User: The target is a DUF6705 family protein from Aquimarina agarivorans: MRDIFFILFLSFIYCGCATQSTIVVEKKHEYIDNPRKGLDDDGVTRIIDRNNVLNQYEGTWKGQLNGISYNLFFKKITKTYDGLTQDLLILKYHIKNAQTNITIDNTLNLPDDSVYVPWIGYLDDKDFYQLSFNGGQNKCGISGRLFISVLNNKMGITMLQVPGFFTYSKQL

The starting minibinder is: MSRLTVRAEGDRPWRLTEDDENAWQDVEIVLVDEDDRVVARYPIEVRAGETLNLRLVHDGQVVDAILSVMVFSRE

Folding the sequences together gives this model.
Amino acid sequence: MRDIFFILFLSFIYCGCATQSTIVVEKKHEYIDNPRKGLDDDGVTRIIDRNNVLNQYEGTWKGQLNGISYNLFFKKITKTYDGLTQDLLILKYHIKNAQTNITIDNTLNLPDDSVYVPWIGYLDDKDFYQLSFNGGQNKCGISGRLFISVLNNKMGITMLQVPGFFTYSKQL
Amino acid sequence: MSRLTVRAEGDRPWRLTEDDENAWQDVEIVLVDEDDRVVARYPIEVRAGETLNLRLVHDGQVVDAILSVMVFSRE
């Protein structure tokens, strides 16, 4: 009788370890960089921004290139997709001709879950946030992969567009 | 013949400074085969506001890349 209660008590303790199913956003790249490492295999159901490392990207950012004005808005959200709940960045933007102020594309007023709002991204092992970007509503915009870094209230964005671009093997 | 893909790599791609006109980065464009093996590296210096149209040739294969760098200020 005593040994039965002891065994049940230990089982109770181990059954409470559901938090092993959670990783931080800083670790997500390990599953993307290594095709033999699977979130499902490790039992991961949540990816959280426990240390608020995504907060540095949030807000409104202004820039100009070749007579085009860019107003970028990054927002941290929690998104559930295909059994995975994760903290990630979404991008909305207002792109216009800088001389005429005529809007080229504007996604600022779209819902966070719009198909035109990029959300597929991760924090890599070189302190870039990488975000897939597919050209927005008009398909006249830029598509490819963004590499995003922040320093001293400046945001640097490197855009790489190539055949056979970086892919997420599956959506994460 | 293996399919090649392109990456941008570097230790820190921006030397973001208080002077945006002189912001630049060293970018290494890396060609990778189907087994994720690096087959070529092209060190490239690019400044903020530049767009580079690259044509990379490796073992008779041509891979085109477009590289742009932009710097934004917080509003």

How does it sit?

Reply: Binder strand 5 pairs backbone to backbone with the target's M155, I157, M159 and Q161, then K62. Binder F72 nestles among target W61, K62, G63, Y70, L72 and I157, while binder R74 hydrogen-bonds to target Q56, E58 and N153. All structures and outcomes here are computed, and none has been confirmed by experiment.

User: What happens with V to F at position 69 and E to Q at position 75?

Reply: The pair is predicted to improve binding and becomes the parent. On strand 5, V69 reaches only target T158, whereas the larger ring also covers G156 and I157, plausibly burying more surface. Terminal Q75 gives up a salt bridge to target K62 but keeps its backbone bond to T60. Neither edit is tested alone.

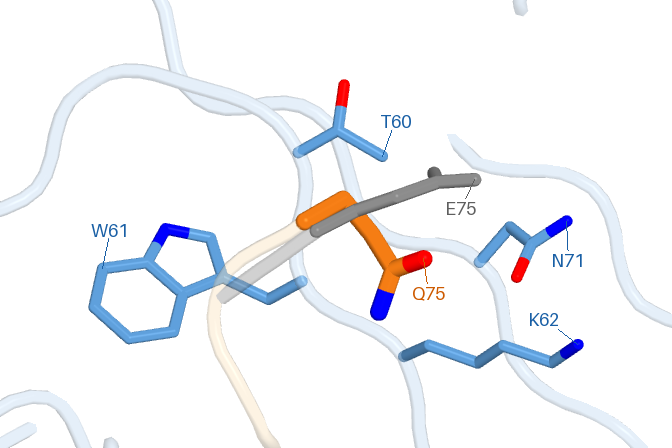
E to Q at position 75 beside target T60, W61 and K62, with the old side chain gray, the new orange and target residues blue. Only one of the repeated predictions is pictured each time, with dashes for its possible hydrogen bonds; only those that persist from model to model count as bonds in the text.

User: F to M at position 69 and V to P at position 71?

Reply: These are expected to reduce affinity, so the parent stays. M69 only grazes the target surface the ring covered, and P71 loses valine's contact with target K154. Proline may also distort the pairing strand.

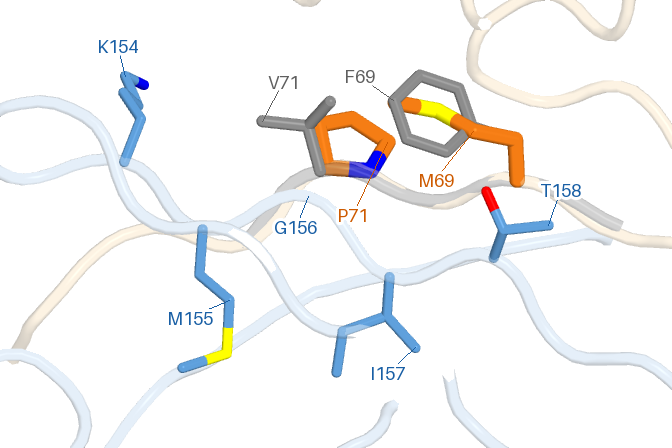
F to M at position 69 and V to P at position 71, near target residues K154 through T158.

User: D to M at position 20 and F to L at position 72?

Reply: Predicted binding hardly moves, and the parent stands. Loop residue 20 trades its salt bridge with target K154 for packing. Leucine at 72 misses target Y70 but reaches the remaining pocket residues, suggesting a smaller hydrophobic group can serve.

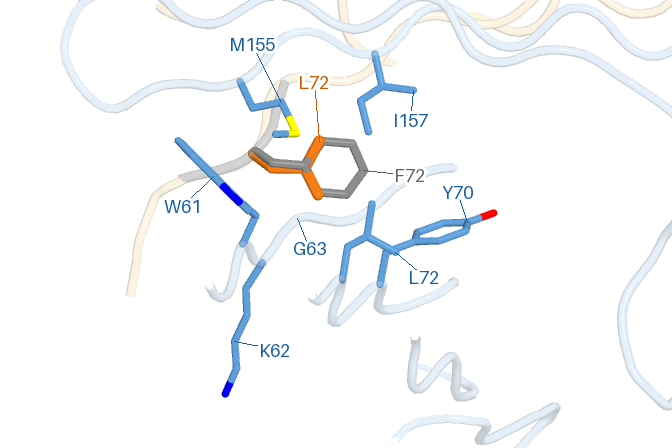
F to L at position 72 among target W61, Y70, L72 and I157.

User: T to K at position 51 and A to M at position 65?

Reply: Affinity is expected to stay similar, so neither is kept. On strand 4, K51 loses threonine's faint contact with target L65. On strand 5, M65 settles against target L160, which alanine only brushes, without evident benefit.

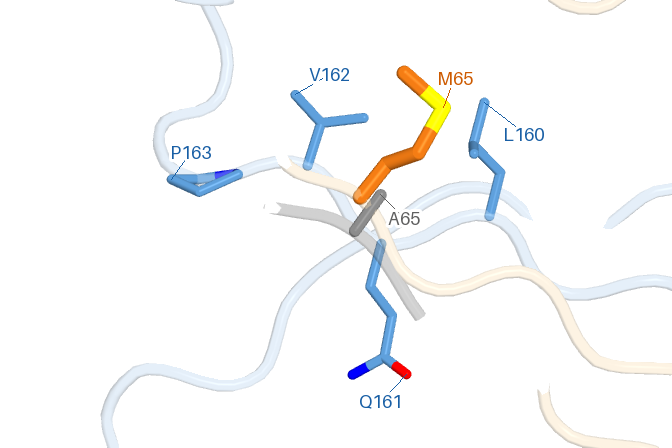
A to M at position 65 near target L160, Q161 and P163.

User: E to N at position 18 and F to Y at position 69?

Reply: This round is predicted to impair binding severely and is discarded. No reliable pose emerges. Loop residue E18 has no stable target contact in the parent, and tyrosine adds a hydroxyl that may be awkward to bury near target I157, but the cause remains unclear.

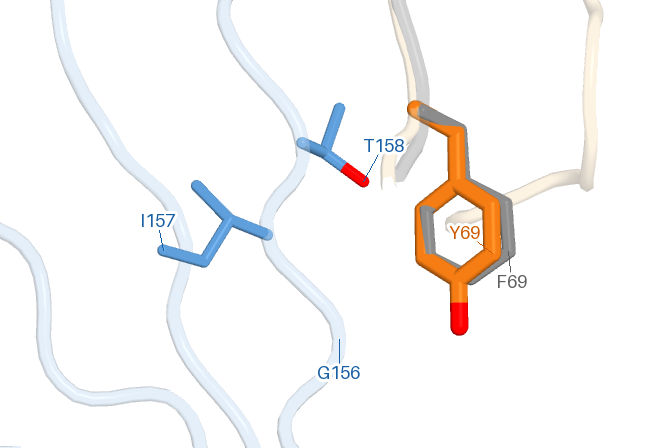
F to Y at position 69 beside target G156, I157 and T158.

User: I to T at position 66 and S to D at position 73?

Reply: Binding is predicted to hold steady, and the parent remains. Both strand residues retain their backbone bonds, to target Q161 and K62 respectively. D73 turns serine's hydrogen bond with target K154 into a salt bridge, perhaps too exposed to add much.

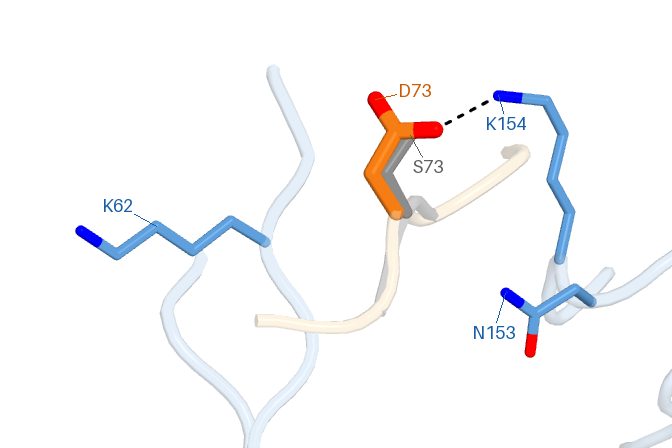
S to D at position 73 near target K62, N153 and K154.

User: W to Y at position 14, E to T at position 18, A to H at position 65 and M to L at position 70?

Reply: They are expected to reduce affinity sharply and are dropped. In the parent, binder W14 rests on target F128, and binder M70 on target Q64, L65 and Y70. Those fits may be disturbed, but without a trustworthy pose no edit can be singled out.

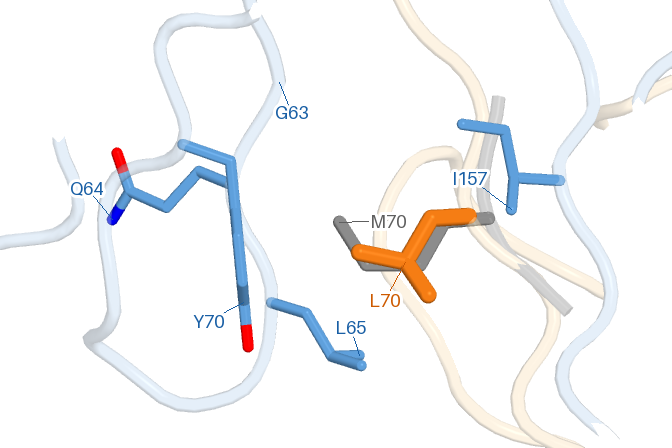
M to L at position 70 beside target Q64, L65 and Y70.

User: V to P at position 6, G to M at position 10, W to P at position 14 and M to V at position 70?

Reply: This set is predicted to boost binding and becomes the parent. In the binder's loop, M10 gains hydrophobic contact with target F147, P14 meets T158 where tryptophan met F128, and unchanged P13 settles on F128 and F147. On strand 1, P6 loses valine's contact with target L160. V70 keeps target L65 but gives up Q64 and Y70. The repacked loop may outweigh these losses.

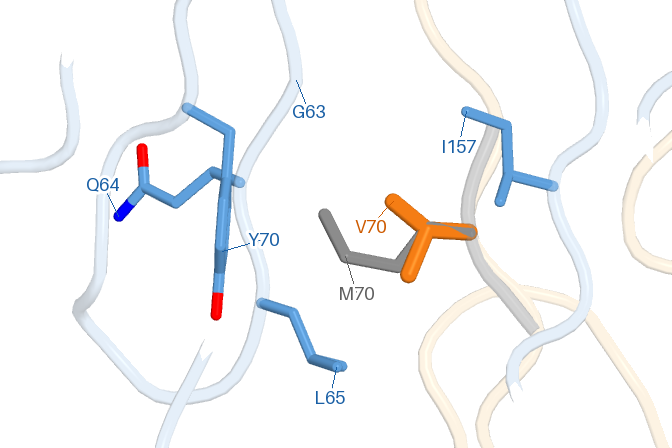
M to V at position 70 beside target Q64, L65 and Y70.

User: I to V at position 66 and Q to N at position 75?

Reply: Expected affinity is essentially unchanged, so the parent stays. V66 holds target Q161 as isoleucine does. The shorter N75 slips off target W61 and K62 but keeps its backbone bond to T60, which may matter more.

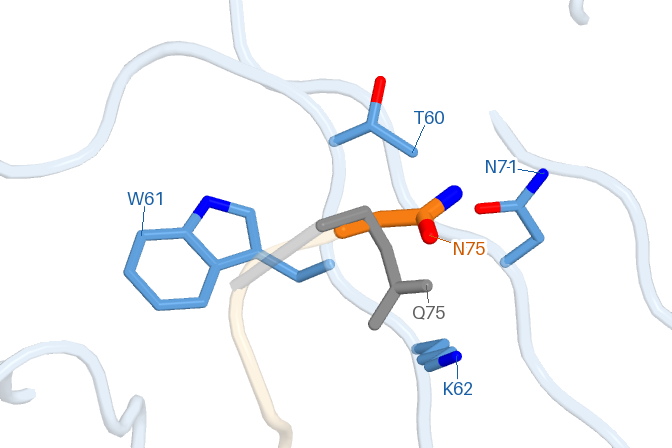
Q to N at position 75 near target T60, W61 and K62.

User: R to Y at position 15, E to A at position 21, L to R at position 67 and V to I at position 70?

Reply: Together they are predicted to diminish binding greatly, and none is kept. Tyrosine removes the loop arginine that bonds to target K126's backbone, and R67 brings charge near target M159. With no dependable pose, these are only possible causes.

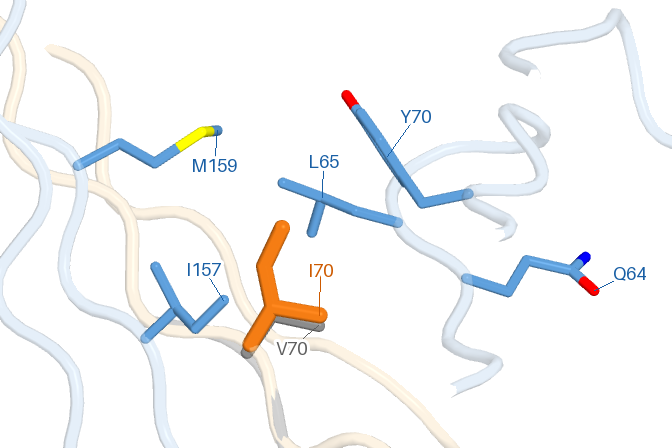
V to I at position 70 near target L65, Y70 and I157.

User: E to I at position 18 and L to Y at position 67?

Reply: These are predicted to impair binding heavily, so the parent stands. There, binder E18 touches target L151, while L67 only skims T158 and M159. The variant has no credible pose, and such modest contacts do not explain why.

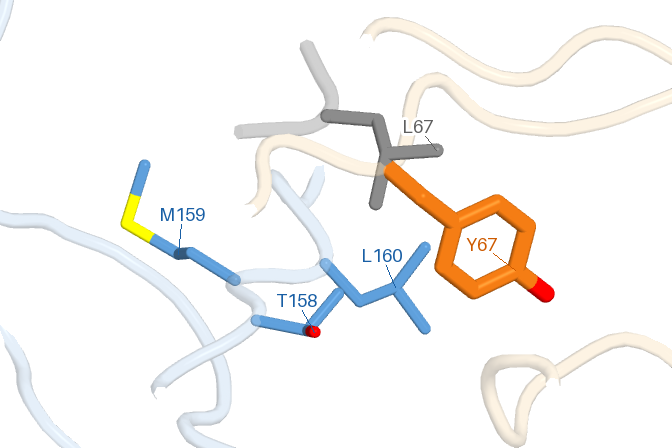
L to Y at position 67 beside target T158, M159 and L160.

User: R to L at position 12 and P to Q at position 13?

Reply: The pair is expected to enhance affinity greatly and becomes the parent. Where proline packs against target F128 and F147, Q13 keeps F128 and hydrogen-bonds to S149 and the backbone of K126, though binder R15 loses its own K126 bond. L12 just brushes target F128, and arginine had no lasting contact. Glutamine's amide, which both donates and accepts hydrogen bonds, is the likelier contributor, but it is not isolated.

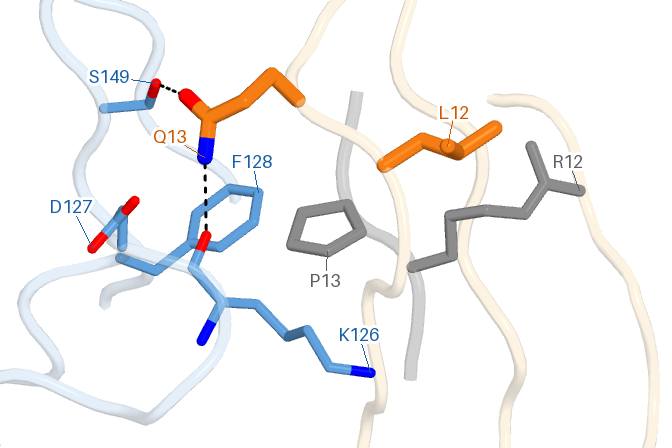
R to L at position 12 and P to Q at position 13 near target K126, F128 and S149, with the old binder laid onto the new pose.

User: T to S at position 51 and D to W at position 64?

Reply: Little change in binding is predicted, and the parent is retained. Position 51 stays peripheral. On strand 5, D64 lies against target P163, while the bulkier tryptophan only grazes it and V162.

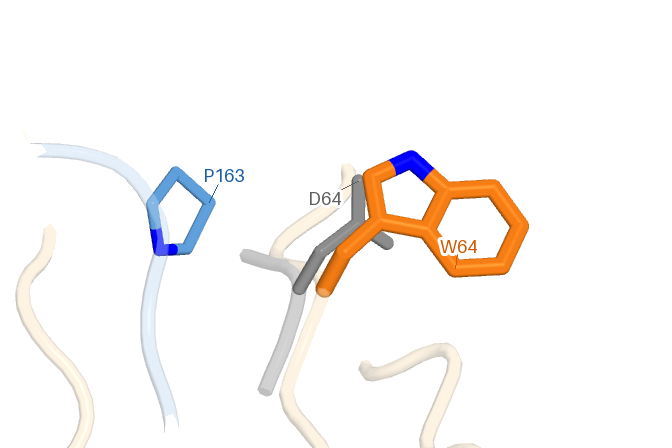
D to W at position 64 beside target P163.

User: A to W at position 8 and V to Y at position 71?

Reply: A large drop in affinity is expected, so both are rejected. On strand 1, W8 touches target F147 and L160 just as alanine does, but binder Q13 loses its hydrogen bonds and packing, perhaps because the bulk displaces the loop. Y71 also loses valine's contact with target K154.

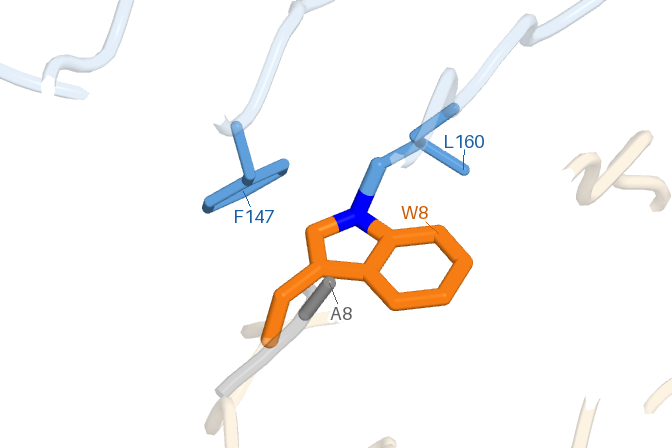
A to W at position 8 beside target F147 and L160.

User: P to F at position 6 and F to E at position 72?

Reply: This round is predicted to diminish binding and is not kept. F6 loses proline's contact with target V162. E72 bonds to the backbone of target K62 and G63 but misses Y70, and burying a charge in this hydrophobic pocket is probably costly.

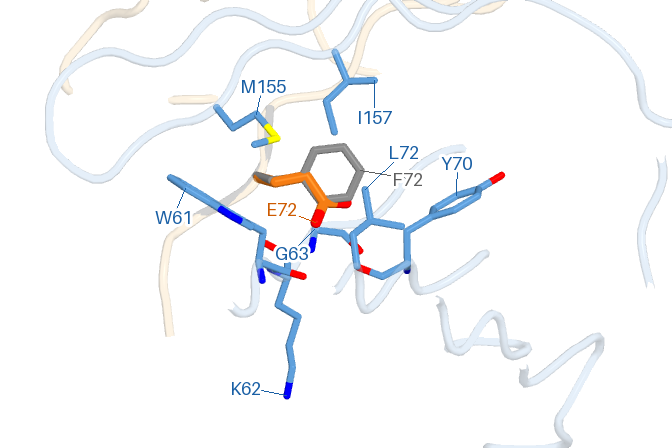
F to E at position 72 among target W61, K62, G63, Y70 and I157.

User: A to I at position 8, A to V at position 65, S to E at position 73 and R to A at position 74?

Reply: They are expected to reduce affinity, leaving the parent in place. A74 forfeits arginine's side-chain bonds to target Q56, E58 and N153. I8 keeps alanine's contacts, but binder Q13 slips off target F128. V65 gains target L160 and E73 forms a salt bridge with K154, apparently without compensating.

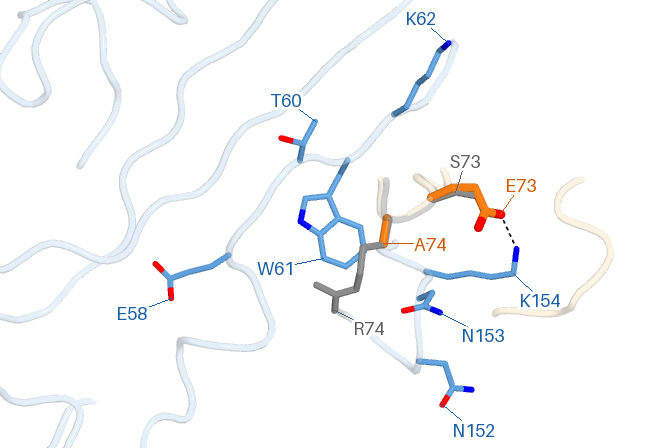
R to A at position 74 and S to E at position 73, near target E58, W61, N153 and K154.

User: Which design comes out best, and what does this target want?

Reply: The design from round 12, predicted to bind far better than the start, is: MSRLTPRAEMDLQPRLTEDDENAWQDVEIVLVDEDDRVVARYPIEVRAGETLNLRLVHDGQVVDAILSFVVFSRQ

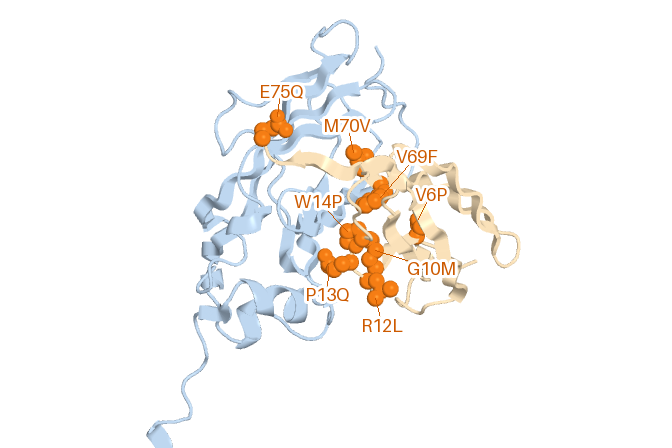
The final complex, with the target pale blue, the binder pale orange and side chains that differ from the start as orange spheres.

The predictions favor an intact pairing strand from binder position 66 through the terminus, with phenylalanine at 69, valine at 70 and 71, a hydrophobic residue in the pocket at 72, and arginine at 74. By target F128 and F147, they favor a small residue at 8, methionine at 10, hydrogen-bonding glutamine at 13 and proline at 14.

They disfavor bulk at 8, proline or tyrosine at 71, and charge at 72. Every round altering E18 or L67 loses a reliable pose, so those deserve caution. Because edits always come in groups, each single-position preference remains an inference.